Designing a minibinder against gamma-glutamylcyclotransferase

The target is gamma-glutamylcyclotransferase, an enzyme of glutathione metabolism.

Target sequence: MNQQIHHLFVYGSLLSGLQHPAYAYVSRHFTLVSPATTPGNIYDMGEYPGAVPGHPPALIHGELYKVNHADEFSFAIKQLDDYEGFLVEPGEVPLFRREPVDVNHNNAITTAWIYWYNRAVAGCTLIPNGDALTYWKQKG

The site is mostly helical. It includes the target's P21, A22, Y25, F75 and Y83, charged residues such as R28, E72, K78 and D82, and loops bearing H20, E47 and E89. Our 81-residue minibinder faces it mainly with helices 1 and 3.

Starting binder: DLLREYRFLADFIFDILDFLENNRRFSRRDQEEFLRLAERFSDFEQEVHRAGRFTPELEREFEDIRRENRRLMRNFPFFRN

Computed backbone of the complex, before any changes:
């Protein structure tokens, strides 16, 4: 089955409301589809949130994006892979890993890419309600 | 397709630079490293245009620019690994 996933689910540093460095780039090449959720937990990693997979009832609240041009996805996502520390030098451990996940949005399910935090979260503060946007606005 | 890869890298580099120029929390020293990367990329773009193609030397320079971009993302305050 030759399926290509052209959606991206963001929950942290790439969210529209956080005014992060890569927001203009995301807006240039992706279009917001809707708010969305997926099972998991988000932690405060100090400078940014990091999510790990989970099970209901633990939900991550985020945004679902779709690449503007399907044939450009591999080029568009590669810059975000660099930004998120997924593409690393040989022998290095990625900071985030990119994996497919099913997200719920507008009573539908779409498979999208997510960046899961790829290092330890023990001892980190759990972000309440899977809502990094509200948390980060109150933190500062 | 290197032509498409270079366009997307250009968009990323210059969007980051624009963010840094409009955010007062970043020092002039922080901005200088990204400015040098942007200048290096602009010089690279001119060489590609003049040559009319990606030569092996230009392909190596492109990859070196990508590597430097990754280094800056990793070491910049908003990207601590």
């Amino acid at each position: 089955m030759n399926q290509q996933i052209h959606h991206l689910f963001v929950y942290g540093s790439l969210l529209s409301g956080l005014q992060h460095p890569a927001y203009a780039y995301v807006s240039r090449h992706f279009t917001l589809v809707s708010p969305a959720t997926t099972p998991g937990n988000i932690y405060d990693m100090g400078e940014y949130p990091g999510a790990v997979p989970g099970h209901p009832p633990a939900l991550i609240h985020g945004e679902l994006y779709k690449v503007n041009h399907a044939d450009e996805f591999s080029f568009a996502i590669k810059q975000l892979d660099d930004y998120e520390g997924f593409l690393v030098e040989p022998g290095e451990v990625p900071l985030f890993r990119r994996e497919p996940v099913d997200v719920n949005h507008n009573n539908a399910i779409t498979t999208a890419w997510i960046y899961w935090y790829n290092r330890a979260v023990a001892g980190c503060t759990l972000i309440p309600n899977g809502d990094a946007l509200t948390y980060w606005k109150q933190k500062g | 397709d290197l032509l498409r890869e270079y366009r997307f890298l250009a968009d990323f580099i210059f969007d980051i630079l624009d963010f840094l120029e409009n955010n007062r929390r970043f020092s002039r020293r922080d901005q200088e490293e990204f400015l040098r990367l942007a200048e290096r990329f602009s010089d690279f773009e001119q060489e590609v245009h003049r040559a009319g193609r990606f030569t092996p030397e230009l392909e190596r320079e492109f990859e070196d620019i990508r590597r430097e971009n990754r280094r800056l993302m990793r070491n910049f305050p908003f990207f601590r690994n």

Every structure and every change in binding here is computed, and none is measured. Each mutant is made from the best design so far, the baseline, and compared with it.

What happens with R7->K and F8->T, neighbors on the binder's helix 1?

Prediction: Binding is far weaker, and the baseline stays. F8 lies against the target's H29, E72, F75, A76 and Q79, whereas the small threonine reaches only Y25 and F75. K7 also drops the salt bridge to the target's E72. Losing the broad aromatic contact is a likely cost, though the edits are not separated.

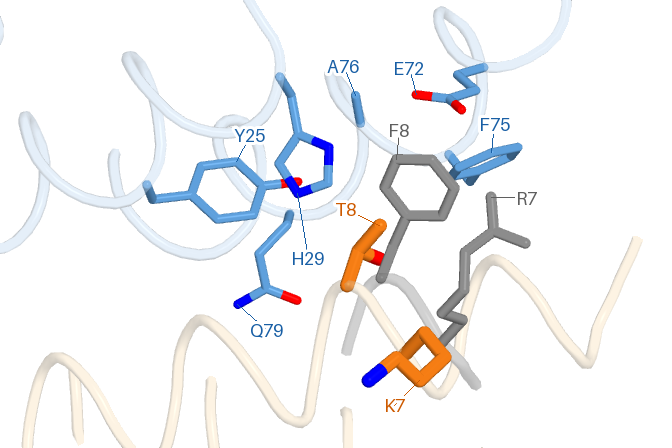
F8->T and R7->K near the target's Y25, H29, E72 and F75, with old side chains gray, new ones orange and target residues blue. Each close-up shows one of several predicted models, with close polar atoms joined by dashes; the text follows the consensus of the predictions, so the two can differ.

How about F12->N in helix 1, with R80->K in the binder's tail?

Prediction: This is a far poorer predicted binder, and we set it aside. F12 nestles against the target's Y25, Q79 and Y83, but asparagine only grazes Y25. The binder shifts, losing its salt bridges to the target's D71 and E72. R80 has little contact to lose, so a polar group between the tyrosines is the likelier trouble.

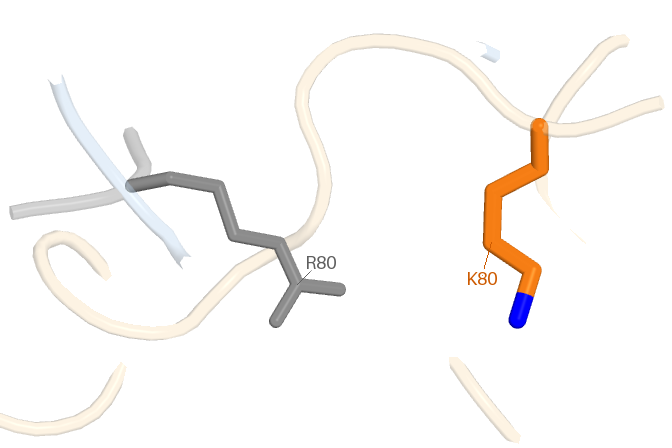
R80->K, with the old binder laid onto the new pose and no target residue near enough to draw.

What do L9->F and D11->E do in helix 1?

Prediction: The calculation finds little difference, so the baseline stands. E11 keeps the hydrogen bond to the target's H29 and adds a salt bridge to R28. F9, though larger than leucine, hardly meets the target's Q79, and binder D15 loses some packing. Gains and losses may cancel.

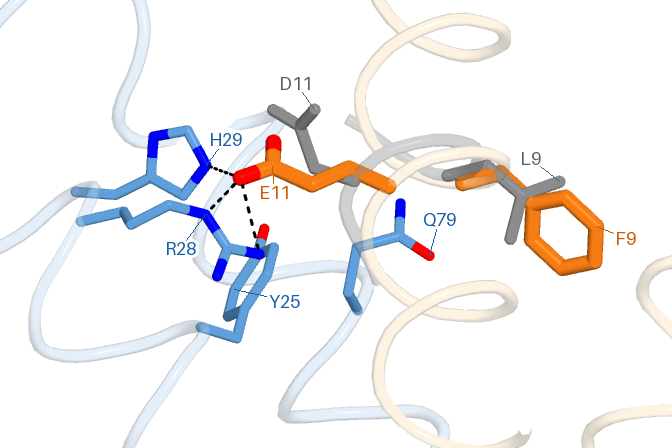
D11->E and L9->F with the target's Y25, R28, H29 and Q79.

What follows from F19->G in helix 1 and D30->F in helix 2?

Prediction: Binding is stronger, and both edits enter the baseline. Glycine gives up most of F19's contact with the target's H20 and P21, but binder F26 now reaches P21 and binder F78 reaches H20. Removing the ring perhaps lets these loops settle closer. Position 30 makes no lasting target contact before or after, yet an indirect effect remains possible.

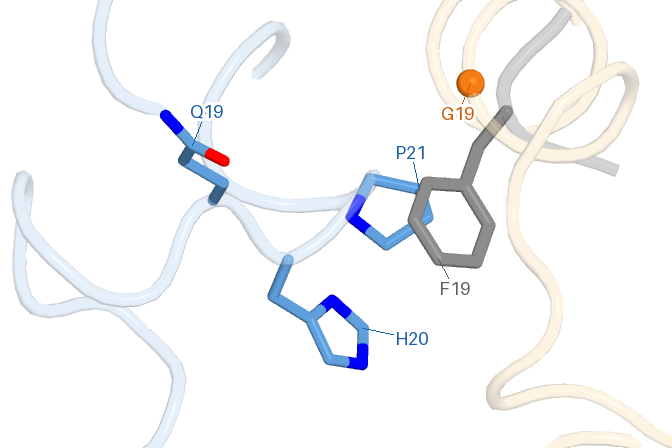
F19->G beside the target's Q19, H20 and P21.

Where do D11->T in helix 1 and N81->Y at the binder's end lead?

Prediction: The mutant falls far behind and is discarded. No reliable bound arrangement emerges, so we cannot read new contacts. D11 lies against the target's Y25 and R28 and hydrogen bonds to H29, a setting that plausibly suits an acid better than threonine. N81 has no settled contact, but its replacement could also contribute.

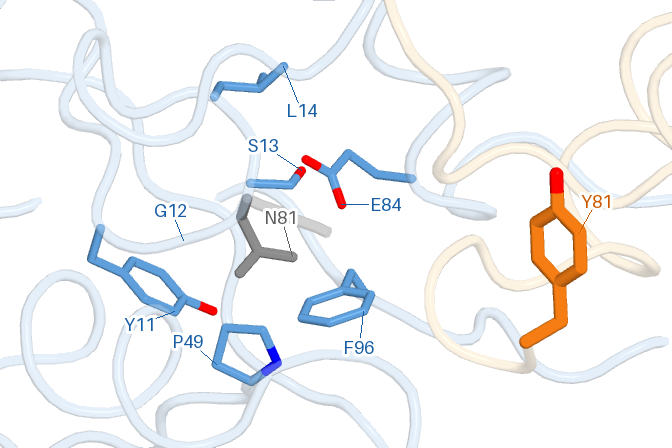
N81->Y laid onto the baseline's pose, near the target's Y11, S13, E84 and F96.

What about I16->M in helix 1 and R24->P in the following loop?

Prediction: The calculation favors this mutant, and we carry both edits forward. Methionine covers the target's P21 and A22 just as isoleucine does, and binder L20 now joins in at P21. Neither residue at 24 holds on to the target. A flexible methionine may fit better, or proline may stiffen the loop; the contacts do not decide.

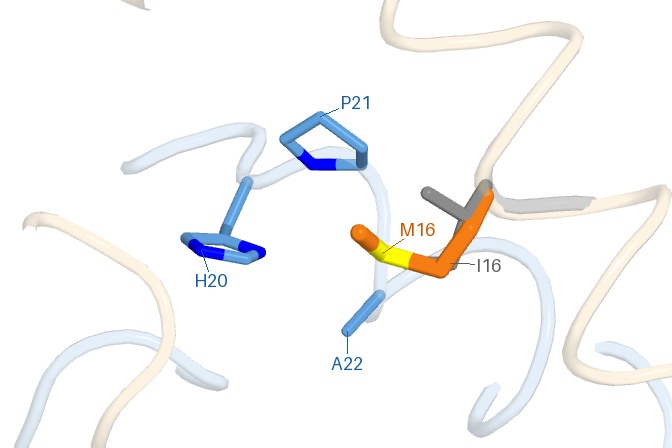
I16->M with the target's H20, P21 and A22.

How does the binder fare with M16->Y in helix 1 and F78->R in the tail?

Prediction: Binding is essentially unchanged, and we keep the baseline. Y16 adds the target's H20 and Y83 to its contacts. R78 leaves the target's E47 and W136 for a patch around Y83, forming a salt bridge to E84 and hydrogen bonds to the backbone. More contacts bring no gain, perhaps because burying polar groups costs them their water.

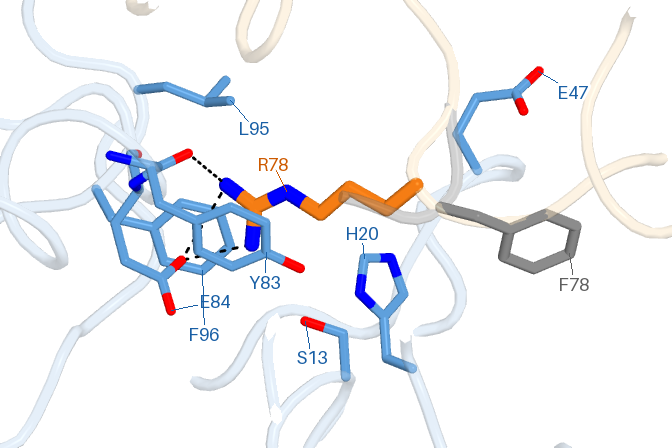
F78->R among the target's S13, H20, E47, Y83 and E84.

What if helix 1 takes M16->R and G19->R?

Prediction: The pair is strongly disfavored by the calculation and goes no further. There is no trustworthy model of the complex. Both positions face the target's P21, and M16 also covers A22. These nonpolar side chains offer arginine no opposite charge, which may explain the result.

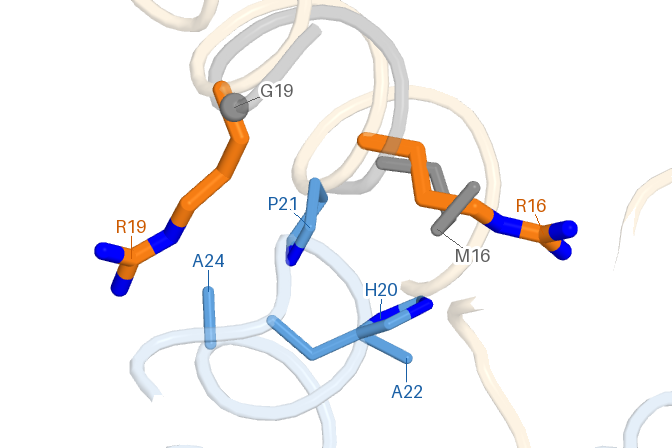
M16->R and G19->R laid onto the baseline's pose, by the target's H20, P21, A22 and A24.

What comes of G19->Y in helix 1 with F78->Y in the tail?

Prediction: Binding is weaker, so the baseline remains. Y19 lies along the target's Q19, H20 and P21 and hydrogen bonds to the Q19 backbone. However, binder L20 loses P21, binder M16 loses A22, and Y78 only brushes the target, where F78 rests on H20, E47 and W136. A ring at 19 may displace its neighbors.

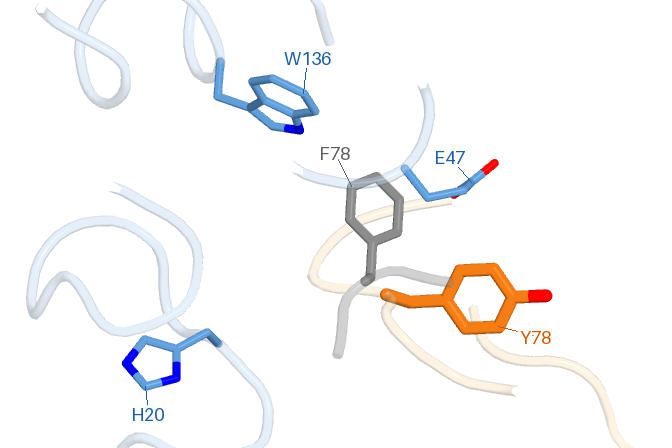
F78->Y with the target's H20, E47 and W136.

What is the effect of D18->G in helix 1 and R25->G in the following loop?

Prediction: The mutant comes out about level, and neither edit is kept. Binder position 18 stays clear of the target. Binder R25 hydrogen bonds to the backbone of the target's L18 and Q19, and glycine loses those bonds. They appear dispensable, perhaps because water replaces them readily.

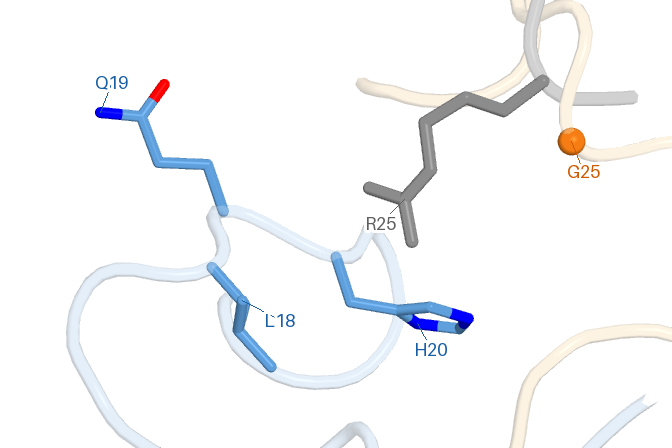
R25->G near the target's L18, Q19 and H20.

And R66->K in helix 3, together with N81->W at the binder's end?

Prediction: Little changes, including our baseline. Lysine loses R66's salt bridge to the target's D82 while remaining near the like charge of K78. Tryptophan finds the target's L18 and K137, which asparagine does not. These effects may offset, or both may be minor.

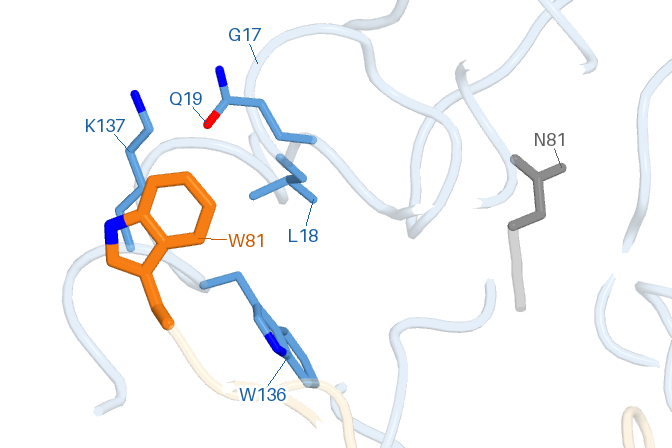
N81->W, with the old binder laid onto the new pose, near the target's L18, W136 and K137.

What do we get from E5->D in helix 1 and F78->Y in the tail?

Prediction: The calculation has no real preference, so the baseline holds. The shorter acid still touches the target's F75 and pairs with K78. Binder Y78 keeps the target's E47 but loses H20 and W136. Since F78->Y seems tolerable here, G19->Y becomes the likelier cause of the earlier drop.

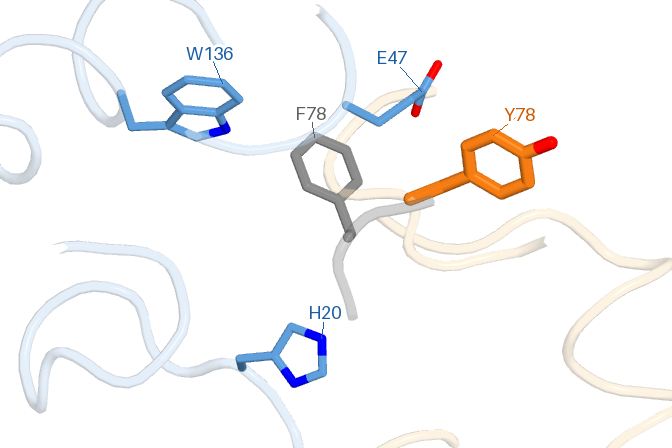
F78->Y beside the target's H20, E47 and W136.

How do D15->I in helix 1 and R67->N in helix 3 compare?

Prediction: They make a poorer predicted binder and are dropped. Isoleucine still lies on the target's A24 and Y25 but cannot form D15's salt bridge to R28, although binder D11 picks one up. N67 loses the bridge to the target's E89, as does binder R70. Reduced charge pairing in either place could be responsible.

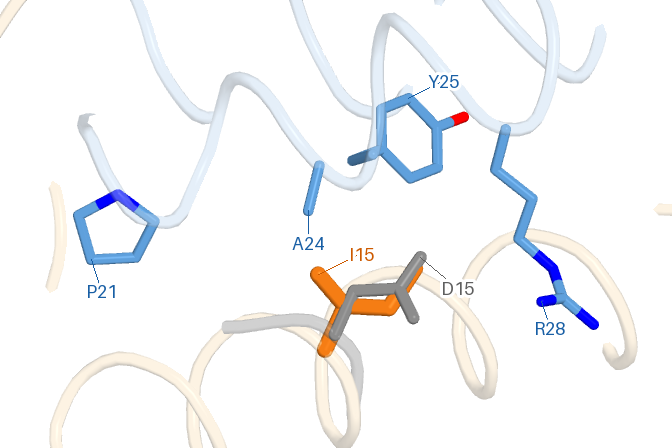
D15->I with the target's P21, A24, Y25 and R28.

What happens when E5->D in helix 1 is paired with H49->N in helix 2?

Prediction: Binding stays about the same, and we retain the baseline. D5 again preserves the contacts with the target's F75 and K78, while position 49 remains off the interface. Either length of acid seems to serve at 5.

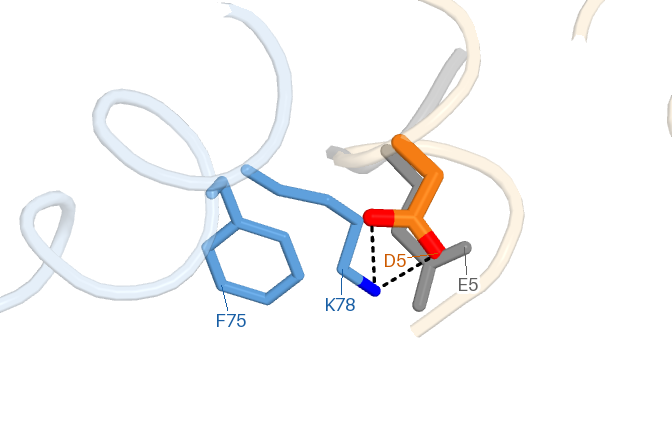
E5->D beside the target's F75 and K78.

What about F12->L in helix 1 and F79->R in the tail?

Prediction: The mutant comes out behind and is not adopted. Leucine keeps the target's Y25 and Q79 but loses Y83. Binder R79 forms a salt bridge to the target's E47, where phenylalanine has no lasting contact. Together with F12->N, this suggests that position 12 needs enough nonpolar bulk to span both tyrosines, though neither edit is tested alone.

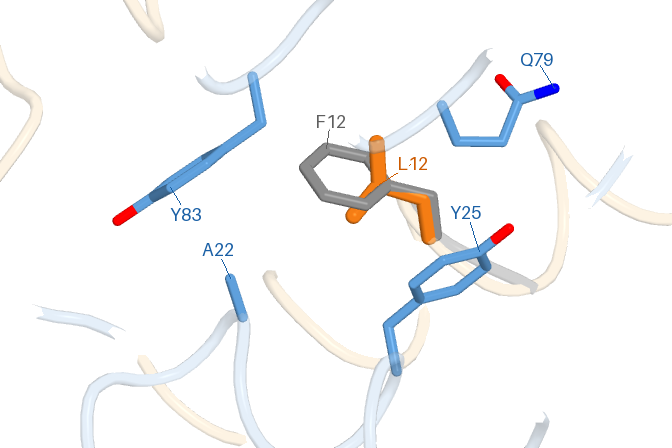
F12->L with the target's A22, Y25, Q79 and Y83.

What results from R7->K in helix 1 and P77->F in the tail?

Prediction: The mutant and baseline are roughly tied, so the baseline stays. K7 again loses the salt bridge to the target's E72, while F77 adds the target's Y48 to proline's contact with E47. Unless that gain masks a large loss, F8->T is probably the costly edit in the first mutant.

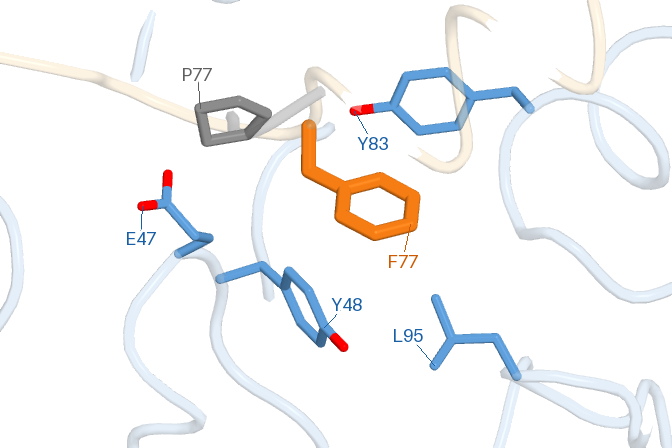
P77->F near the target's E47, Y48, Y83 and L95.

The best design overall carries I16->M, F19->G, R24->P and D30->F. It is a far better predicted binder than the start, and its interface is modelled with confidence.

Final binder: DLLREYRFLADFIFDMLDGLENNPRFSRRFQEEFLRLAERFSDFEQEVHRAGRFTPELEREFEDIRRENRRLMRNFPFFRN

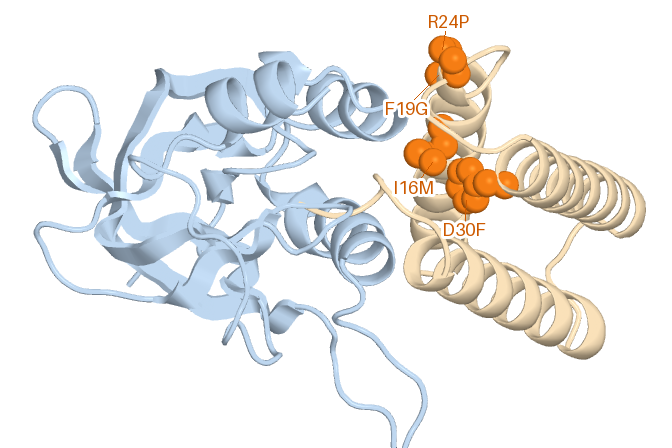
The final complex, with the target pale blue, the binder pale orange and side chains that differ from the start as orange spheres.

So what does this target want? Because the edits come in pairs, each preference is an inference. The predictions favor a nonpolar face on helix 1, with F8 against the target's F75 and A76, F12 spanning Y25 and Y83, and an uncharged side chain such as methionine at 16 over P21 and A22. At binder position 19 they favor glycine, which may leave room for nearby residues to reach the target's H20 and P21.

Around that face, they favor matched charges: acids at binder positions 11 and 15 by the target's R28 and H29, and helix 3 arginines at 67 and 70 toward E89. Binder positions 5, 7, 25, 66 and 78 appear more forgiving. The calculation argues against shrinking the rings at 8 and 12, removing the acids at 11 and 15, or crowding the target's P21 with paired arginines or a bulky residue at 19. Extra contacts alone do not ensure stronger predicted binding.